# Side-chain recognition between a minibinder and a MazG domain protein

The target was the NTP pyrophosphohydrolase MazG putative catalytic core domain-containing protein from Holdemania.

Target sequence, possibly a single domain: MASFKSNTQIPLDIDGHQFVIDGISKTVMTAVQVITKRSAELVDRKIDANNSVQLLEQVDDMAAICKDFLISILGLVGYEELMSDRVDDVAYLSDVCQYILQEITAAKTARINRMMGRS

Starting minibinder, 86 residues: SVLDILIEIVKRQFRRTIEFMERRGAPEELIEVVRKILEAVEKDGESIVKKHYGALFKAVMKFYLDLDPEEKFKYAEELLEEIEEE

Computed backbone of the complex, before any changes:
């Protein structure tokens, strides 16, 4: 293995709020597994798009999945800091979750590339 | 409406996916297929999201959780073909 400085810390910037997470911690890896599984189950659910109750349930469950992920990753205080002036904005929750997941993936790829001698 | 919320989520997820693919240097042909899917949703999101909701979110999951570029391309092309056949 090529010698290089291990960097598992992932800086996040969410609307000017700064967080640092450990990309290989059990907490982060478990949170990623949980949101992945719950999202897969949610998108496999058969819904009638003309049924507003079913659509609302879909959106509410998506919000809960995203909220649980953000609390797991950022902690309750970090979550509340982000959401202090935002009421039930599911699109924002989803957007932030996607950003964090992408940053975790990018950090994993960068770590693998450094181990293989790629810049 | 609730459907409008879903349409907005899909649009945001595809835009962020395209930005991510560009930053990561993904093959231009894959990015272009994903752009065409986004353009279709922007043009007729009510019809497309109503019919393809699950497939659209599965695509997003594959684009950042699946590292096999050929599988991503095949899935994106098949989804675009299904959307365009309507």
């Amino acid at each position: 293995m090529a010698s290089f400085k291990s960097n598992t810390q992932i800086p996040l910037d969410i609307d000017g709020h700064q967080f640092v997470i450990d990309g290989i911690s059990k907490t982060v890896m478990t949170a990623v597994q949980v949101i992945t599984k719950r999202s897969a189950e949610l998108v496999d659910r058969k819904i009638d798009a003309n049924n507003s109750v079913q659509l609302l349930e879909q959106v509410d469950d998506m919000a809960a999945i995203c909220k649980d992920f953000l609390i797991s990753i950022l902690g309750l205080v970090g979550y509340e800091e982000l959401m202090s002036d935002r009421v039930d904005d599911v699109a924002y929750l989803s957007d932030v979750c996607q950003y964090i997941l992408q940053e975790i993936t990018a950090a994993k790829t960068a770590r693998i590339n450094r181990m293989m001698g790629r810049s | 409406s609730v459907l409008d919320i879903l349409i907005e989520i899909v649009k945001r997820q595809f835009r962020r996916t395209i930005e991510f693919m560009e930053r990561r240097g993904a093959p231009e042909e894959l990015i272009e297929v994903v752009r065409k899917i986004l353009e279709a949703v922007e043009k007729d999101g009510e019809s497309i999201v109503k019919k393809h909701y699950g497939a659209l979110f599965k695509a997003v999951m594959k684009f950042y959780l699946d590292l096999d570029p050929e599988e991503k391309f095949k899935y994106a092309e098949e989804l675009l073909e299904e959307i365009e056949e309507e």

The site was largely helical. The target offered nonpolar surface at Val43, Leu55, Leu56, Val59 and Met62, and a polar stretch through Ser94, Asp95, Gln98, Gln102 and Glu103. The binder met these with its first and third helices. All structures and binding effects described here were computed, and none was measured.

Each mutant was made from the running best, initially the starting design. Substitutions always refer to the binder.

## 1. Ile5Gln/Lys58Ile

For the Ile5Gln/Lys58Ile mutant, binding was expected to be far weaker than the running best's. Ile5 in helix 1 had rested against target Val59, while Lys58 in helix 3 had touched target Val43 and paired with target Asp44. The mutant could not be placed reliably on the target. Either the added polarity at a nonpolar contact or the loss of the salt bridge may have contributed.

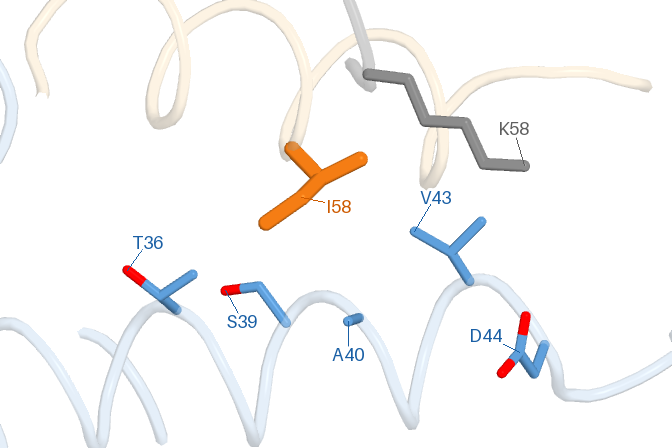
Lys58Ile, with the old side chain gray, the new one orange and target residues, including Val43 and Asp44, blue. These views use one predicted model apiece and draw its polar contacts as dashes; a bond that most other predictions lack is treated as absent in the text.

## 2. Leu6Lys

Leu6Lys was predicted to weaken binding greatly. This helix 1 position exchanged packing against target Val59 for a hydrogen bond to target Gln58. Elsewhere, binder Gln13 and Arg24 lost their bonds to target Ser94 and Thr109, respectively. A charged group was apparently a poor replacement for leucine beside this nonpolar surface.

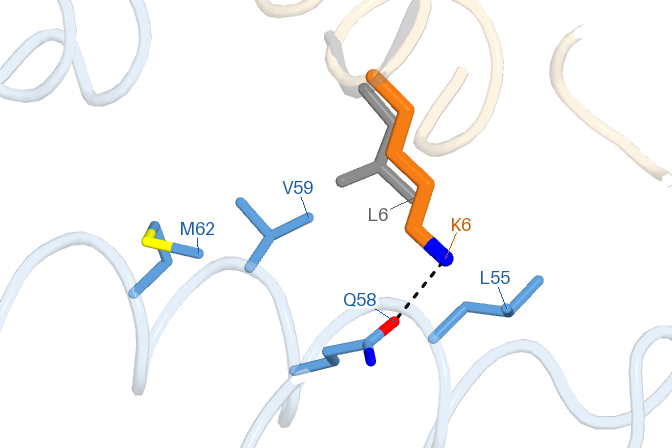
Leu6Lys beside target Leu55, Gln58, Val59 and Met62.

## 3. Arg16Ala/Phe20Arg

Introducing Arg16Ala/Phe20Arg gave much looser predicted binding. In helix 1, Arg16 had formed a salt bridge with target Asp95 and lain along target Gln98, Tyr99 and Gln102, while Phe20 had covered target Gln102 and Thr105. No dependable binding geometry emerged, and the effects of removing the salt bridge and the aromatic ring could not be separated.

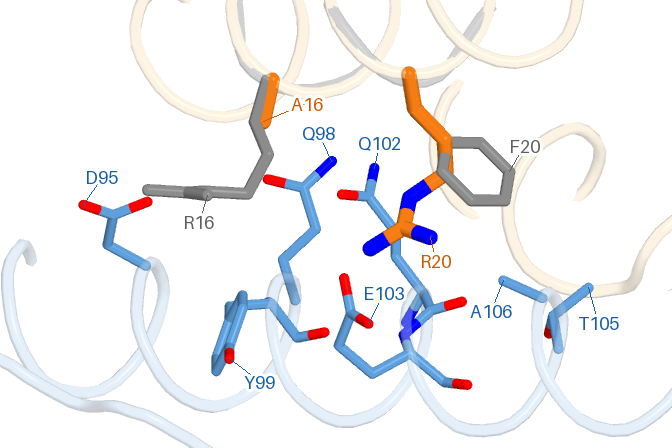
Arg16Ala/Phe20Arg laid onto the earlier design's pose, near target Asp95, Gln102 and Thr105.

## 4. Lys50Val

With Lys50Val, the binder was expected to bind less tightly. Valine preserved this helix 3 position's contact with target Ala49 but could not reproduce lysine's hydrogen bond to target Asn50. Losing that polar link to a target loop probably accounted for the decline.

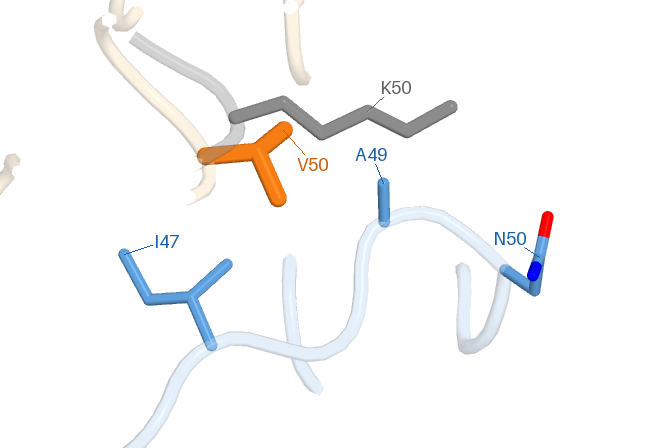
Lys50Val beside target Ile47, Ala49 and Asn50.

## 5. Arg16Asn/Phe73Gly

For Arg16Asn/Phe73Gly, predicted binding was on par with the running best's. Asn16 hydrogen-bonded to target Asp95 and Gln98, and binder Arg12 took over the salt bridge with target Asp95, plausibly compensating for the lost arginine. Position 73, in helix 4, had no steady target contact before or after. The pair was not kept.

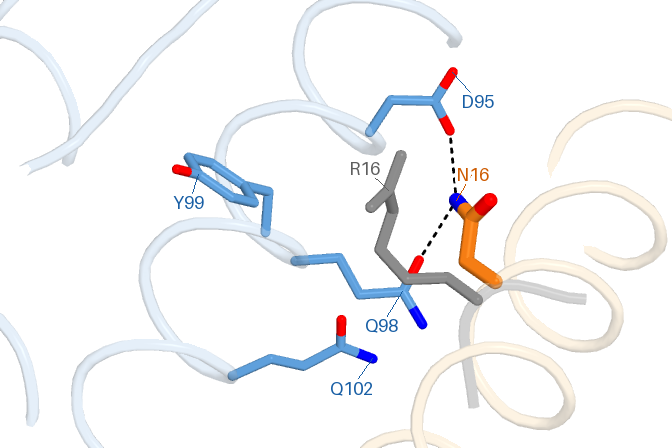
Arg16Asn beside target Asp95, Gln98, Tyr99 and Gln102.

## 6. Gly54Arg/Leu65Met

Gly54Arg/Leu65Met weakened computed binding. Gly54 in helix 3 had only grazed target Val43, whereas arginine hydrogen-bonded to the backbone of target Val43 and Asp44. In a binder loop, Met65 reached target Thr36, which leucine had not steadily touched. These added contacts did not explain the decline.

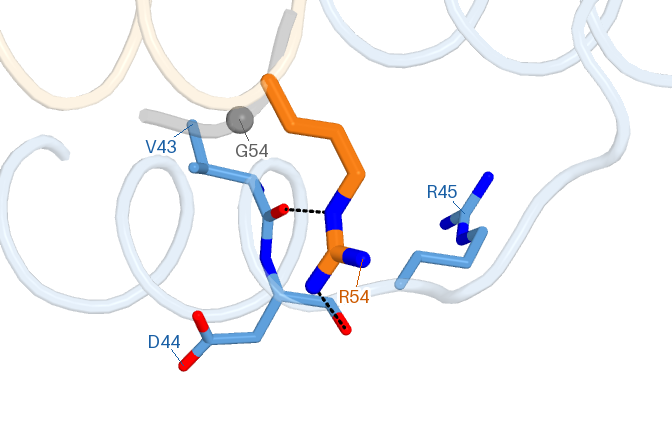
Gly54Arg beside target Val43, Asp44 and Arg45.

## 7. Arg23Glu/Gly54Gln

When Arg23Glu/Gly54Gln was introduced, the prediction was looser binding. Gln54 gained a hydrogen bond to the backbone of target Arg45, but position 23 in helix 1 lost its salt bridge with target Glu103, and neighbouring Arg24 lost contact with target Thr109. Placing one carboxylate near another may have hurt, although the charge reversal was not tested alone.

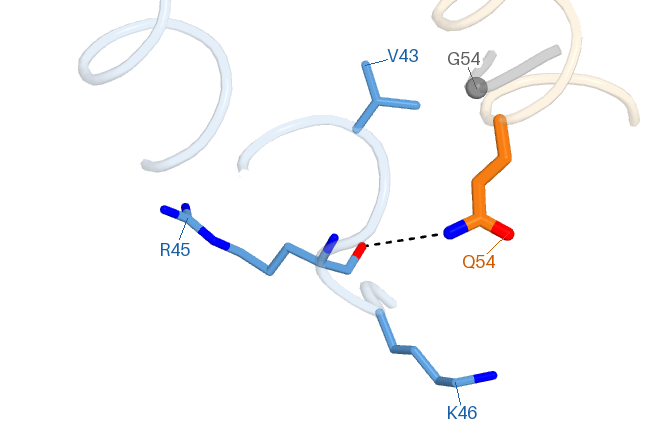
Gly54Gln beside target Val43, Arg45 and Lys46.

## 8. Arg12Asn/Arg16Asn

With Arg12Asn/Arg16Asn, the binder was expected to bind about as tightly. Position 12 in helix 1 traded contact with target Ala91 for a hydrogen bond to target Asp95, and Asn16 bonded to target Asp95 and Gln98. Neutral amides thus seemed able to stand in for the Arg16 salt bridge. The running best was unchanged.

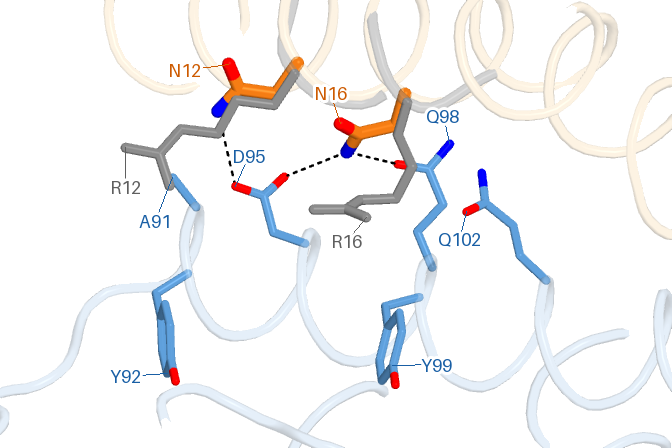
Arg12Asn/Arg16Asn near target Ala91, Asp95 and Gln98.

## 9. Arg12Asp/Gln13Glu

For Arg12Asp/Gln13Glu, expected binding was far weaker than the running best's. Arg12 had touched target Ala91, and Gln13 had hydrogen-bonded to target Ser94 and, through its own backbone, to target Gln98. The mutant had no trustworthy docked arrangement. Repulsion between the new carboxylates and target Asp95 was a plausible cause.

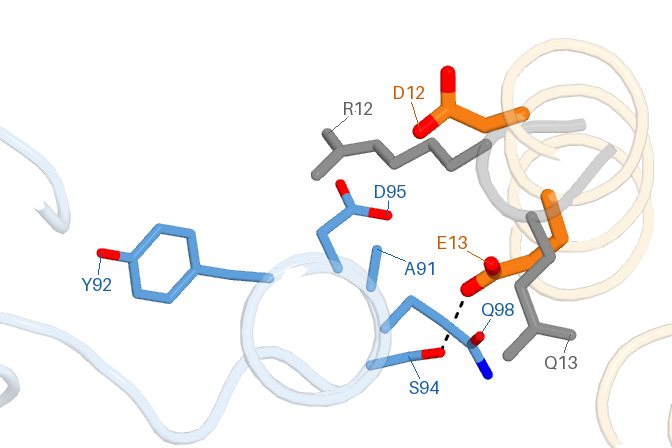
Arg12Asp/Gln13Glu near target Ala91, Ser94, Asp95 and Gln98.

## 10. Phe20Ile/Met61Asn

Phe20Ile/Met61Asn sharply weakened modelled binding. Ile20 still touched target Gln102 but no longer reached target Thr105. In helix 3, Met61 had nestled against target Ser39 and Ala40, which the shorter, polar asparagine only skimmed. Binder Arg24 also lost contact with target Thr109. Poorer packing from both helices probably contributed.

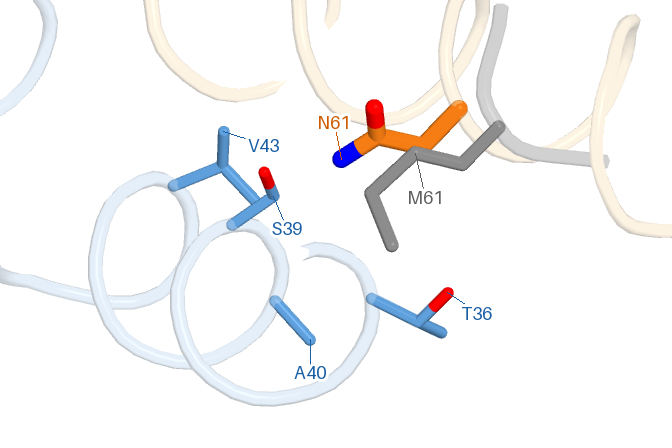
Met61Asn beside target Thr36, Ser39, Ala40 and Val43.

## 11. Ile5Tyr/Val60Leu

Introducing Ile5Tyr/Val60Leu led to looser predicted binding. Tyr5 kept the contact with target Val59 and added hydrogen bonds to target Asp89 and the backbone of target Val90 and Ala91. Position 60 in helix 3 lost a marginal contact with target Gln98. The salt bridge to target Asp95 passed from binder Arg16 to Arg12, and binder Arg24 lost its bond to target Thr109. Accommodating the larger side chains may have cost more than the new bonds returned.

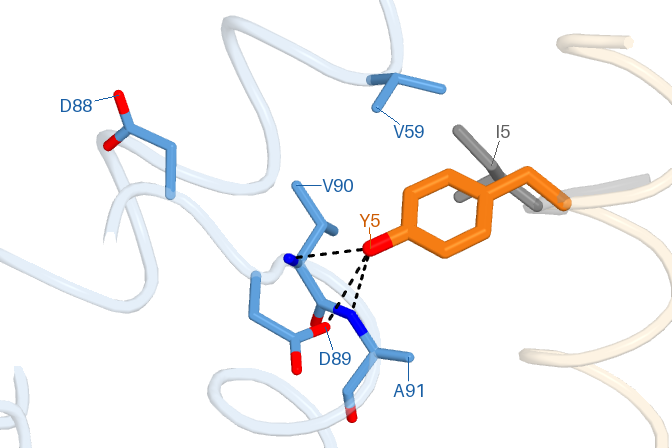
Ile5Tyr beside target Val59, Asp89, Val90 and Ala91.

## 12. Arg16Thr

With Arg16Thr, the binder was expected to bind much less tightly. Threonine retained only the packing against target Gln98. Binder Arg12 again took up the salt bridge with target Asp95, so that exchange alone was evidently insufficient. The contrast with asparagine suggested that position 16 needed polar bonds of its own.

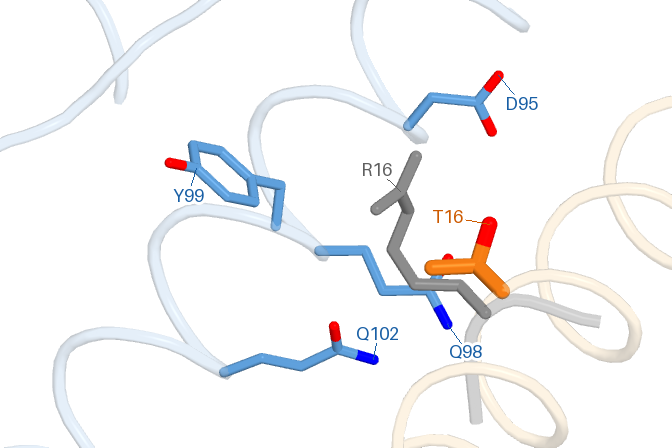
Arg16Thr beside target Asp95, Gln98, Tyr99 and Gln102.

## 13. Arg16Asn/Tyr53Arg

For Arg16Asn/Tyr53Arg, binding was predicted to be stronger than the running best's, and both substitutions were carried forward. Asn16 bonded to target Asp95 and Gln98, while binder Arg12 paired with target Asp95. In helix 3, Arg53 preserved tyrosine's packing against target Ile47 and Gln58 and its hydrogen bond to the latter. The earlier Asn16 mutants had been neutral, which hinted at a contribution from Arg53, but it was never tested alone and its contacts showed no clear advantage.

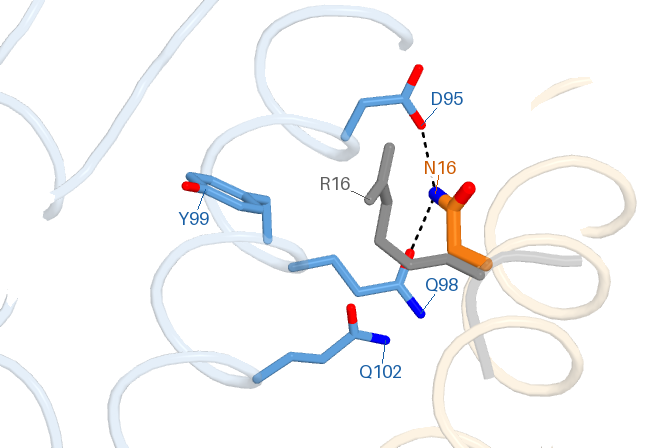
Arg16Asn near target Asp95, Gln98 and Gln102.

## 14. Arg12Lys/Phe20Tyr

Arg12Lys/Phe20Tyr greatly weakened predicted binding relative to the new running best. Lys12 lost the salt bridge with target Asp95 and merely brushed target Ala91 and Gln98. Tyr20 touched target Gln102, as phenylalanine had. Binder Ile5 also lost contact with target Val59, and binder Gln13 its bond to target Ser94. This conservative-looking pair appeared to unsettle helix 1.

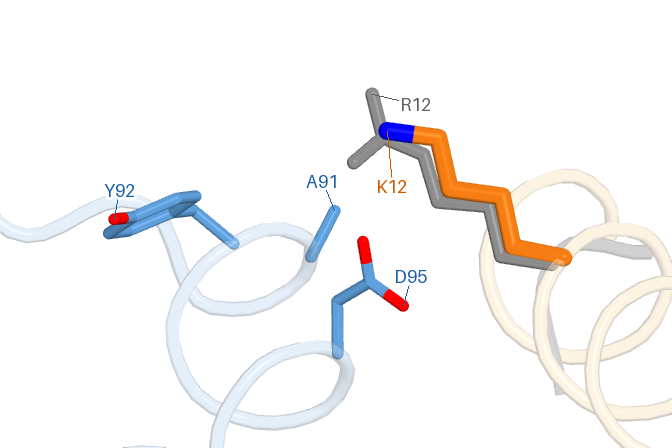
Arg12Lys beside target Ala91, Tyr92 and Asp95.

## 15. Val2Ala/Leu67Glu

When Val2Ala/Leu67Glu was introduced, computed binding tightened, and this mutant became the running best. At the start of helix 1, Ala2 kept valine's contacts with target Leu55 and Leu56. Loop position 67 had no steady target contact in either form. Binder Phe20 gained contact with target Ala106, and binder Leu65 with target Thr36, suggesting an indirect improvement in fit that could not be assigned to either substitution.

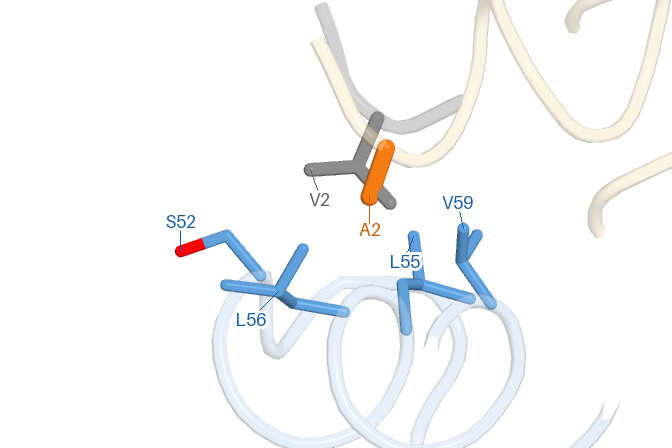
Val2Ala beside target Ser52, Leu55, Leu56 and Val59.

## 16. Ala2Val/Arg12Lys

With Ala2Val/Arg12Lys, the binder was expected to bind far less tightly. Val2 still met target Leu55 and Leu56. Lys12 held the salt bridge with target Asp95 this time but lost contact with target Ala91. As in the previous Lys12 mutant, binder Gln13 lost its bond to target Ser94. Charge alone may not have replaced arginine's shape, although the restored valine could also have contributed.

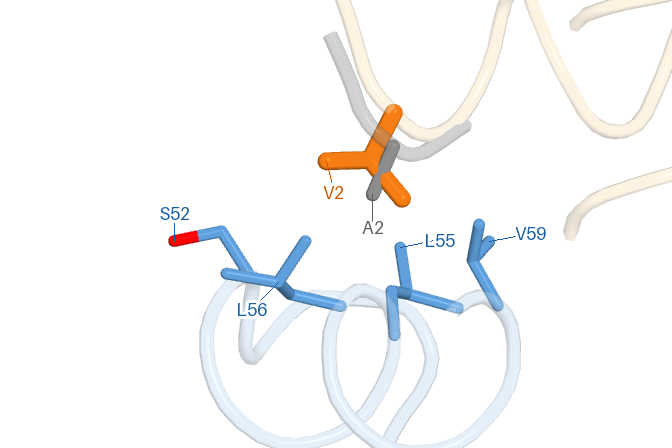
Ala2Val beside target Ser52, Leu55, Leu56 and Val59.

## 17. Glu8Trp/Asn16His

For Glu8Trp/Asn16His, modelled binding was far weaker than the running best's. Trp8 in helix 1 settled against target Ala91, where glutamate had made no steady contact, and binder Arg12 lost its packing against target Ala91 and Asp95. His16 kept a hydrogen bond to target Asp95 but not to target Gln98. Crowding by tryptophan or the missing bond may have outweighed a new salt bridge between binder Glu67 and target Lys108.

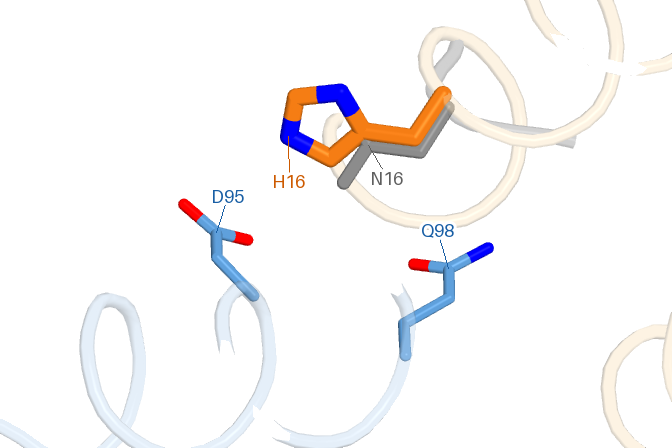
Asn16His beside target Asp95 and Gln98.

## 18. Arg24Met

Arg24Met was predicted to strengthen binding and was carried forward. In the running best, this helix 1 arginine had touched only target Ala106, whereas methionine covered target Ala106 and Thr109. Binder Phe20 regained contact with target Thr105, although the backbone of binder Tyr64 lost its bond to that residue. A flexible, uncharged side chain probably suited the methyl groups of this patch better.

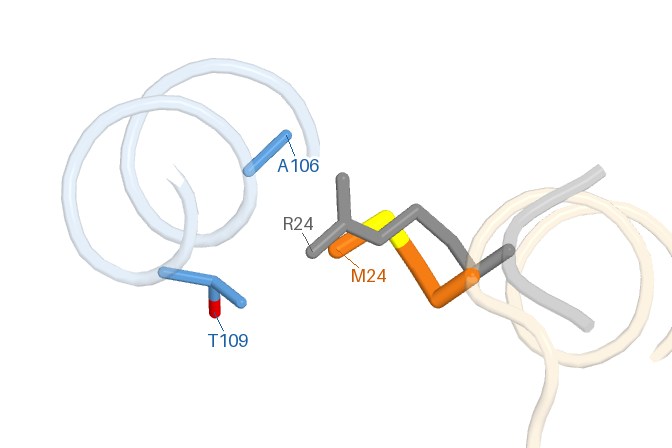
Arg24Met beside target Ala106 and Thr109.

## 19. Glu8Asp/Leu65Met

Introducing Glu8Asp/Leu65Met left predicted binding about steady. Asp8 gained only a glancing contact with target Ala91, and Met65 touched target Thr36 more lightly than leucine had. Both changes appeared peripheral, and neither was kept.

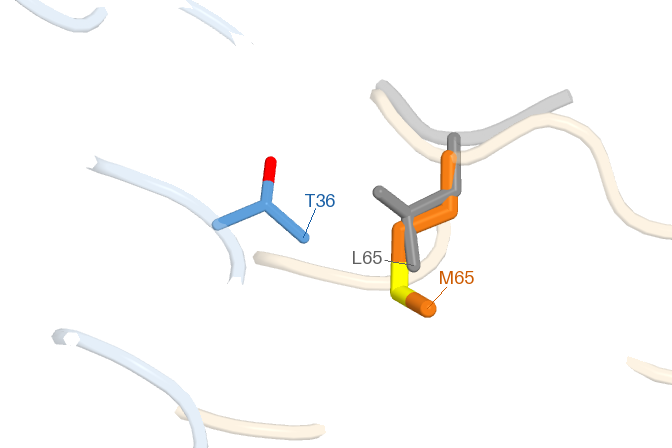
Leu65Met beside target Thr36.

## The resulting design

The best design carried Val2Ala/Arg16Asn/Arg24Met/Tyr53Arg/Leu67Glu. It was predicted to bind far better than the starting design, with a confidently modelled interface.

Final sequence: SALDILIEIVKRQFRNTIEFMERMGAPEELIEVVRKILEAVEKDGESIVKKHRGALFKAVMKFYLDEDPEEKFKYAEELLEEIEEE

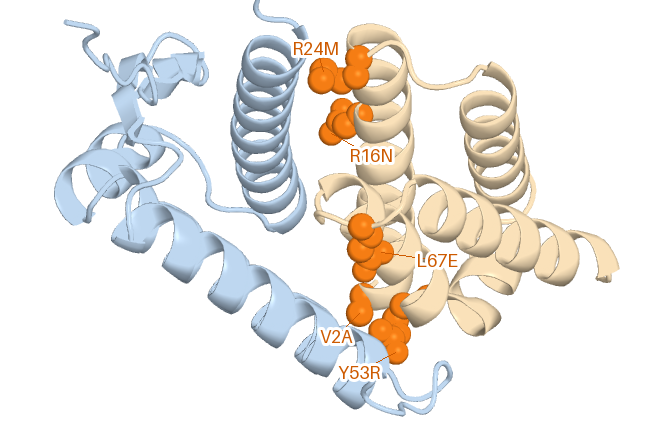
The final complex, with the target pale blue, the binder pale orange and side chains differing from the start as orange spheres.

## What this target wants from a binder

Along binder helix 1, the predictions favored nonpolar ends around a polar middle. Ala2, Ile5, Leu6 and Ile9 covered the target surface around Leu55, Val59 and Met62. Binder Arg12, Gln13, Asn16 and Thr17 supplied polar partners for target Ser94, Asp95 and Gln98, with arginine also serving at position 16. Farther along, aromatic Phe20 and nonpolar Met24 lay against the target helix from Gln102 to Thr109, while binder Arg23 paired with target Glu103.

On helix 3, the favored design used long hydrogen-bond donors, Lys50 and Arg53, to reach target Asn50 and Gln58, and nonpolar Phe57 and Met61 to cover target Val43.

Single substitutions argued against lysine at binder position 6, threonine at 16 and valine at 50. Paired substitutions cautioned, less conclusively, against acidic residues at 12, 13 and 23, lysine at 12, long polar residues at 54 and replacement of Phe20. Added contacts did not reliably improve predicted binding, and the favored designs kept both the nonpolar packing and the polar network around target Asp95 and Gln98.